Engineer: What surface of the target, the Mth938-like domain-containing protein, does this minibinder cover?

Analyst: A patch made mostly of loops, mixing aromatic, aliphatic and polar side chains, with arginines at one edge. The binder's first and third helices lie against it. Every structure and binding effect here is computed, and none is measured.

Engineer: The target sequence is: MAGGGRPPRVEAYGFGEIVIDGRRYTSDVIIRPDGVLADWWRKEGHKLHLEDLDKALEAEPEVLVIGTGYSGLMKVPEEVQEALRERGLEVVVESTRRAWRTYNQLVDKGRRVVAAFHLTC

The starting binder, our first parent sequence, is: SAEEARAEKELFAFLMDPLNDTYERAPGLFTEAFLDRVEELMLPLFKDPAKRKEIAYFSKVAKEEARAQ

Modelled complex:
Amino acid sequence: MAGGGRPPRVEAYGFGEIVIDGRRYTSDVIIRPDGVLADWWRKEGHKLHLEDLDKALEAEPEVLVIGTGYSGLMKVPEEVQEALRERGLEVVVESTRRAWRTYNQLVDKGRRVVAAFHLTC
Amino acid sequence: SAEEARAEKELFAFLMDPLNDTYERAPGLFTEAFLDRVEELMLPLFKDPAKRKEIAYFSKVAKEEARAQ
Repeated sequence: MAGGGRPPRVEAYGFGEIVIDGRRYTSDVIIRPDGVLADWWRKEGHKLHLEDLDKALEAEPEVLVIGTGYSGLMKVPEEVQEALRERGLEVVVESTRRAWRTYNQLVDKGRRVVAAFHLTC
Repeated sequence: SAEEARAEKELFAFLMDPLNDTYERAPGLFTEAFLDRVEELMLPLFKDPAKRKEIAYFSKVAKEEARAQ
């Protein structure tokens, strides 16, 4: 992906699809300042584990925005959130219908943001 | 057809977005009987297995929350 400019910007989200900088993705994504990683795989489909976030954490975010699916049904255990905060991160956990807008707002404020978005249930 | 797929996508959001918004505000109104009715009315409207799965899973989780209360 071409680098150097602005962080990626989400243009639209619907069930099972997301448009980022004009490109449509139909799998779960990690959005980092340097680009979009498609095909984000998790060990458990409905439950987030800290090791699922290795690629997100490599980007050294100030804020991690976790999108928990269209209806917000992916669990993000409190111990995972606490582990992230102990690393010095701000953690936002929202349904993906809301999380993509929060991601854009934080980017617009100049924060170093990484997003990890589950697109379905 | 492409038009049918777009209509199905739009219908899904039209129905699911208010359902999710209402659940966030008033989860106690989502009784098991109401959720059974939601599934009965909504599942036949969608051919896409992923959308059908979302509806069923929303109902399943909401029922589990209701039983825990």

What happens when the binder takes aspartate 21 to isoleucine and tyrosine 57 to isoleucine?

Analyst: The variant ranks far worse, with no reliable pose. In the parent, Asp21 forms salt bridges with the target's Arg97 and Arg98, and Tyr57 lies against its His46 and Leu73. Isoleucine offers neither a charge nor a ring, so either loss could be responsible.

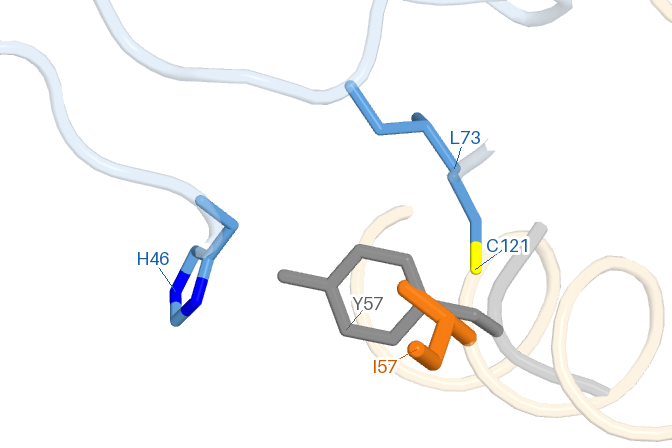
Tyrosine 57 to isoleucine near target His46, Leu73 and Cys121, with the old side chain gray, the new one orange and target residues blue. Throughout, dashed lines are the polar contacts of just the one model drawn; the description keeps to bonds found in a majority of the models.

Engineer: And asparagine 20 to serine?

Analyst: That is predicted to be neutral. Like asparagine, serine touches and hydrogen-bonds to the target's Ser71, so a smaller polar group seems adequate. Elsewhere, binder Phe58 meets target Leu73 and binder Glu65 pairs with target Lys75, but binder Arg25 nears the like-charged target Arg98. The parent stays.

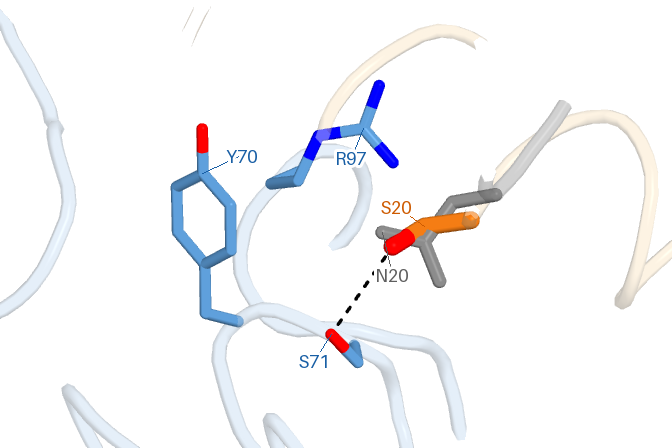
Asparagine 20 to serine, with target Tyr70, Ser71 and Arg97.

Engineer: What about glutamate 54 to lysine with tyrosine 57 to phenylalanine?

Analyst: Computed binding goes down sharply, and the binder cannot be placed with confidence. Its Glu54 normally rests against the target's Phe15 and Cys121, hydrogen-bonding to Ser71 and to the backbone of Ser71 and Cys121. Lysine reverses that charge while phenylalanine removes a hydroxyl, and this variant cannot separate the effects.

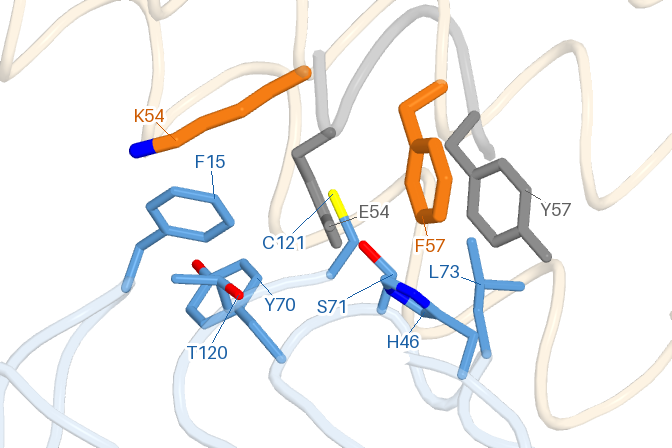
Glutamate 54 to lysine and tyrosine 57 to phenylalanine, with target Phe15, His46, Ser71, Leu73 and Cys121.

Engineer: Lysine 9 to histidine, plus asparagine 20 to tryptophan?

Analyst: The pair is predicted to be strongly deleterious, leaving no trustworthy pose. Mostly uncharged histidine would be a poor substitute in Lys9's salt bridge to the target's Glu17, and tryptophan may be too bulky beside the target's Ser71.

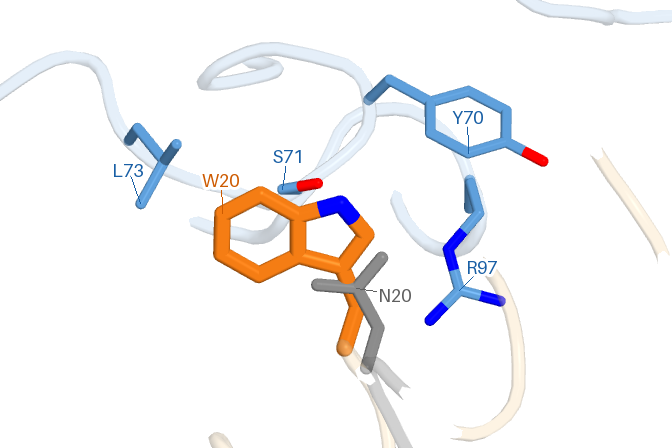
Asparagine 20 to tryptophan, overlaid on the parent's pose, with target Tyr70, Ser71, Leu73 and Arg97.

Engineer: How does glutamate 54 to lysine do alone?

Analyst: By the model, it is far less likely to bind, and again no pose is dependable. So this replacement suffices for a large drop. Lysine's ammonium group cannot accept hydrogen bonds, which probably makes it a mismatch for the target loops that Glu54 engages.

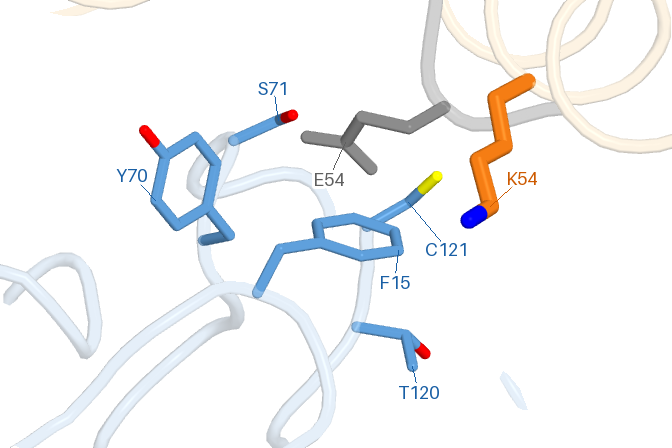
Glutamate 54 to lysine, with target Phe15, Ser71, Thr120 and Cys121.

Engineer: Suppose we take phenylalanine 12 to leucine and glutamate 54 to aspartate?

Analyst: This ranks far worse, without a credible placement. Leucine lacks the ring that Phe12 sets against the target's Phe15 and Tyr70. Aspartate keeps the charge but is a carbon shorter, and may not reach Glu54's partners. Either could matter.

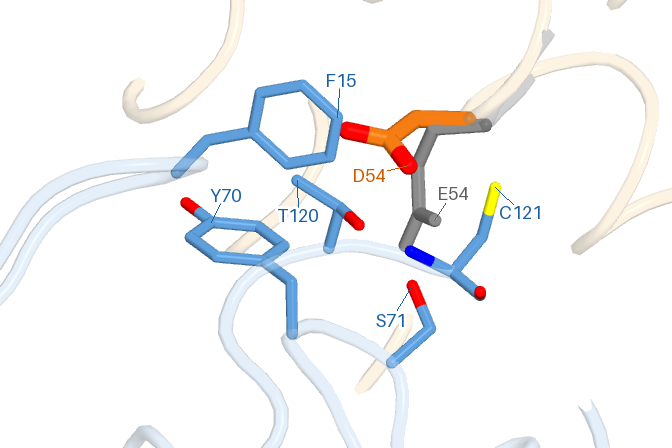
Glutamate 54 to aspartate, overlaid on the parent's pose, with target Phe15, Ser71, Thr120 and Cys121.

Engineer: Phenylalanine 12 to arginine, with aspartate 21 to tryptophan?

Analyst: That is computed to be highly unfavorable, and the pose is uncertain. One replacement brings a charge to an aromatic contact, and the other removes the acid facing the target's Arg97 and Arg98. Their shares of the loss are unknown.

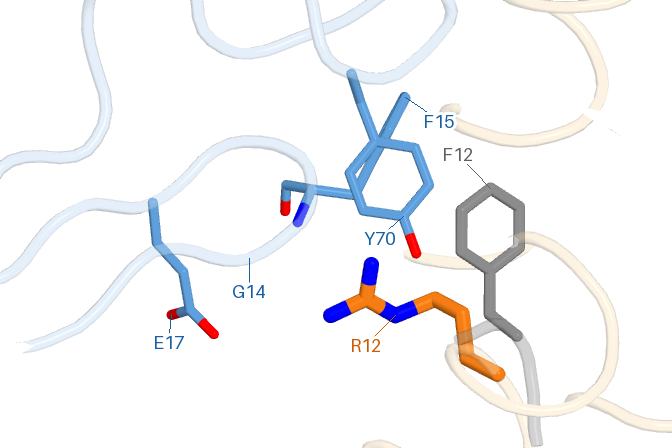
Phenylalanine 12 to arginine, with target Gly14, Phe15, Glu17 and Tyr70.

Engineer: What about aspartate 17 to glutamine and serine 59 to alanine?

Analyst: Computed binding goes up, and this becomes the parent sequence. Asp17 had a hydrogen bond to the target's Tyr70 and a salt bridge to its Arg97. Gln17 instead lies against the target's Phe15 and Tyr70, and the pose shifts. Binder Lys9 trades target Glu17 for a hydrogen bond to Thr26, binder Phe12 trades target Tyr70 for Thr120, and binder Met16 meets target Phe15. A longer, neutral side chain may suit those rings. Position 59 has no lasting target contact either way, but alanine could stabilize the helix, so neither replacement gets sole credit.

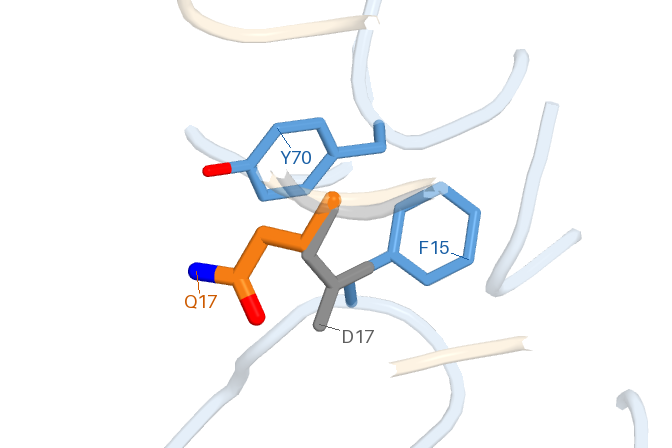
Aspartate 17 to glutamine, with the old binder overlaid on the new pose, beside target Phe15 and Tyr70.

Engineer: From that parent, asparagine 20 to leucine and leucine 41 to alanine?

Analyst: The ranking is about unchanged, so the parent stays. Leu20 gives up the hydrogen bond to the target's Ser71 and touches its Phe15 as well as Tyr70, perhaps an even trade. Position 41, in the binder's second helix, makes no steady contact before or after.

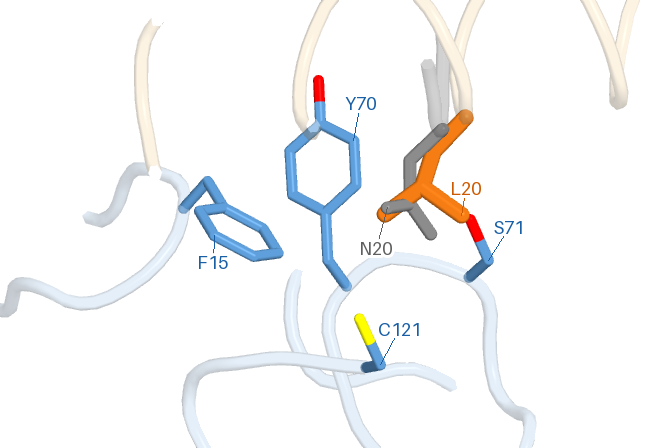
Asparagine 20 to leucine, with target Phe15, Tyr70, Ser71 and Cys121.

Engineer: Glutamate 54 to isoleucine, with tyrosine 57 to phenylalanine?

Analyst: The variant is much less likely to bind, by the model, and has no convincing pose. In this parent, Glu54 touches the target's His46 and hydrogen-bonds to its Thr120 and Cys121 backbone, while Tyr57 hydrogen-bonds to the target's Leu73 backbone. Neither new side chain can make such bonds, a plausible cause.

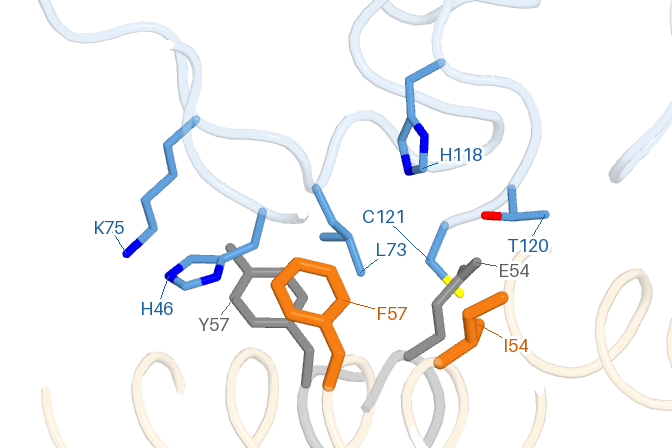
Glutamate 54 to isoleucine and tyrosine 57 to phenylalanine, with target His46, Leu73, Thr120 and Cys121.

Engineer: And lysine 9 to alanine with tyrosine 57 to lysine?

Analyst: Computed binding falls a long way. Ala9 loses the hydrogen bond to the target's Thr26. Lys57 leaves the target's Leu73, keeps touching His46, and reaches Gly45, His118 and Cys121, but it also approaches the target's positive Arg42. The new contacts apparently fail to offset the losses and repulsion.

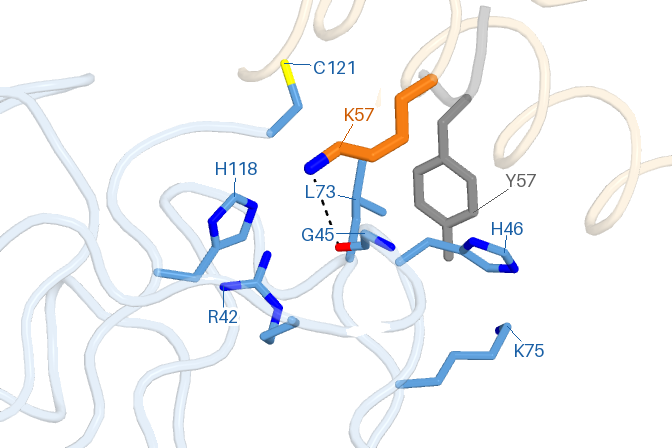
Tyrosine 57 to lysine, with target Arg42, Gly45, His46, Leu73, His118 and Cys121.

Engineer: Lysine 9 to serine and glutamate 24 to lysine?

Analyst: Together they are predicted to be very deleterious. Ser9 loses the hold on the target's Thr26. Glu24 had a hydrogen bond to the target's Ser71 and a salt bridge to its Arg97, whereas Lys24 puts a like charge beside that arginine. Both changes may contribute.

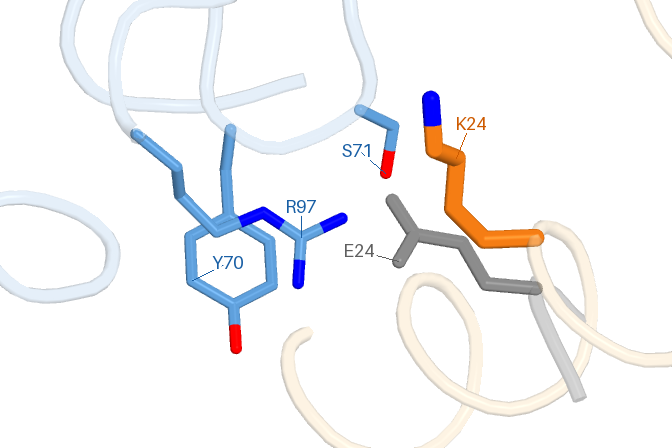
Glutamate 24 to lysine, with target Tyr70, Ser71 and Arg97.

Engineer: How about phenylalanine 12 to methionine and glutamate 24 to glutamine?

Analyst: That ranks far worse. Phe12 sat against the target's Phe15 and Thr120, but flexible Met12 only grazes Phe15. Gln24 hydrogen-bonds to the target's Ser71 backbone but has no charge to pair with Arg97. Preserving general greasiness and polarity seems insufficient here.

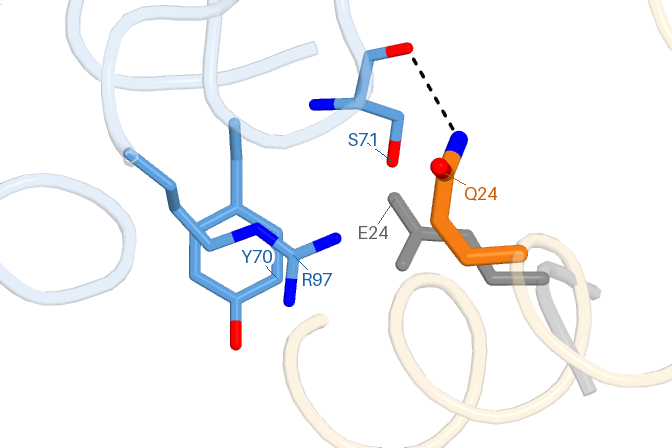
Glutamate 24 to glutamine, with target Tyr70, Ser71 and Arg97.

Engineer: Lysine 9 to arginine, with glutamate 54 to glutamine?

Analyst: This is computed to be unfavorable. Arg9 touches the target's Thr26 without the hydrogen bond and nears its like-charged Arg24. Gln54 keeps the bond to the target's Cys121 backbone but loses Thr120 and His46. Either conservative replacement could account for the decline.

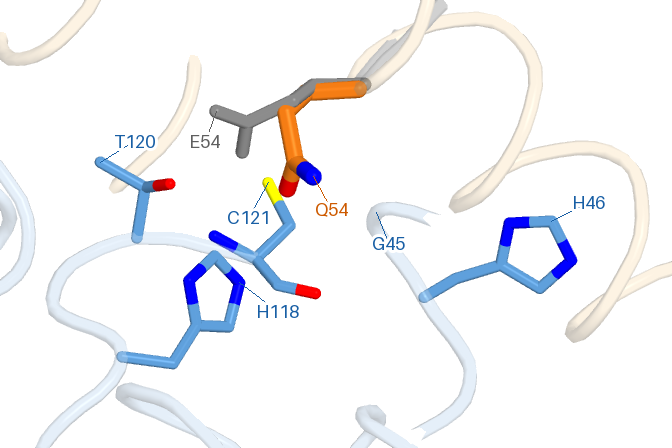
Glutamate 54 to glutamine, with target His46, Thr120 and Cys121.

Engineer: What does glutamine 17 to asparagine do?

Analyst: Computed binding drops steeply. Asn17 hydrogen-bonds to the target's Tyr70 but no longer lies against that ring or Phe15. The pose shifts, with binder Lys9 returning to target Glu17, binder Phe12 returning to target Tyr70, and binder Met16 leaving target Phe15. Both side chains are neutral amides, so glutamine's extra length probably supports the parent's arrangement.

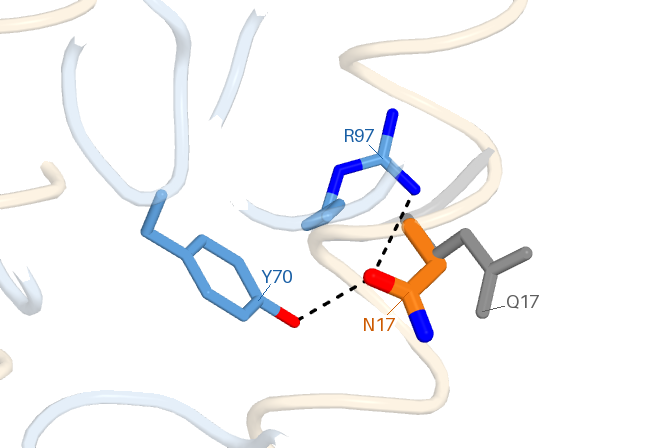
Glutamine 17 to asparagine, with the old binder overlaid on the new pose, beside target Tyr70 and Arg97.

Engineer: And glutamate 65 to arginine?

Analyst: It ranks better and becomes the parent sequence. Neither residue at this third-helix position holds a steady target contact. Elsewhere, binder Met16 gains target Cys121 and binder Tyr23 gains target Leu73. The effect seems indirect, and the contacts do not show how arginine produces it.

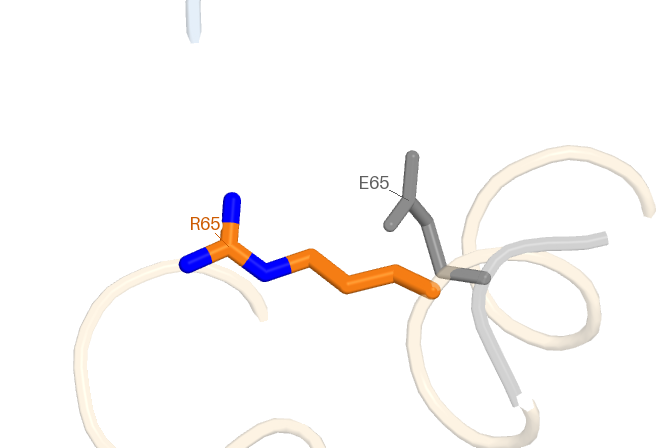
Glutamate 65 to arginine, with no target residue close enough to draw.

Engineer: What about asparagine 20 to leucine on this parent?

Analyst: By the model, it is less likely to bind. Asn20 here already touches the target's Phe15 and Tyr70, so leucine adds no partner while giving up the Ser71 hydrogen bond. Binder Phe12, Met16 and Tyr23 also lose target Thr120, Cys121 and Leu73, respectively. That may explain the contrast with the earlier neutral variant, though that one also changed position 41.

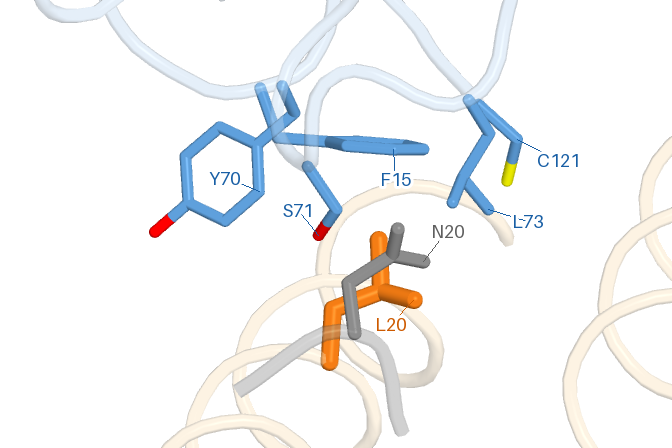
Asparagine 20 to leucine, with target Phe15, Tyr70, Ser71, Leu73 and Cys121.

Engineer: Which design comes out best overall?

Analyst: The one carrying aspartate 17 to glutamine, serine 59 to alanine and glutamate 65 to arginine. It ranks far better than the start, and its predicted interface is confident.

Its sequence is: SAEEARAEKELFAFLMQPLNDTYERAPGLFTEAFLDRVEELMLPLFKDPAKRKEIAYFAKVAKERARAQ

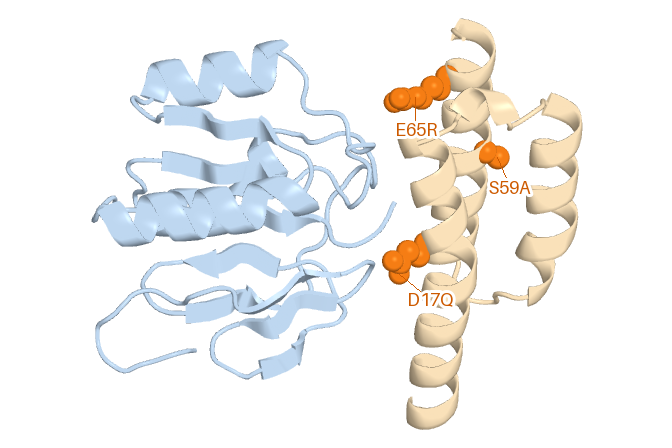
The final complex, with the target pale blue, the binder pale orange and side chains that differ from the start as orange spheres.

Engineer: So what does this target want from a binder?

Analyst: Along the binder's first helix, the predictions favor covering the target's Phe15 with aromatic Phe12, nonpolar Ala13 and Met16, and the long, neutral Gln17, which also meets target Tyr70. They favor a small hydrogen-bonding side chain at position 20 for target Ser71, acids at 21 and 24 facing target Arg97, and Lys9 reaching target Thr26.

On the third helix, they favor Glu54 hydrogen-bonding to the target's Thr120 and Cys121, and Tyr57 against its His46 and Leu73. Binder Tyr23 and Val61 also cover that leucine, while Ala59 and Arg65 are retained without steady contacts.

The clearest things to avoid, each tested alone, are lysine at 54, asparagine at 17 and, in the final setting, leucine at 20. Paired replacements argue more tentatively against losing the rings at 12 and 57, removing the acids, or placing positive charges near the target's arginines.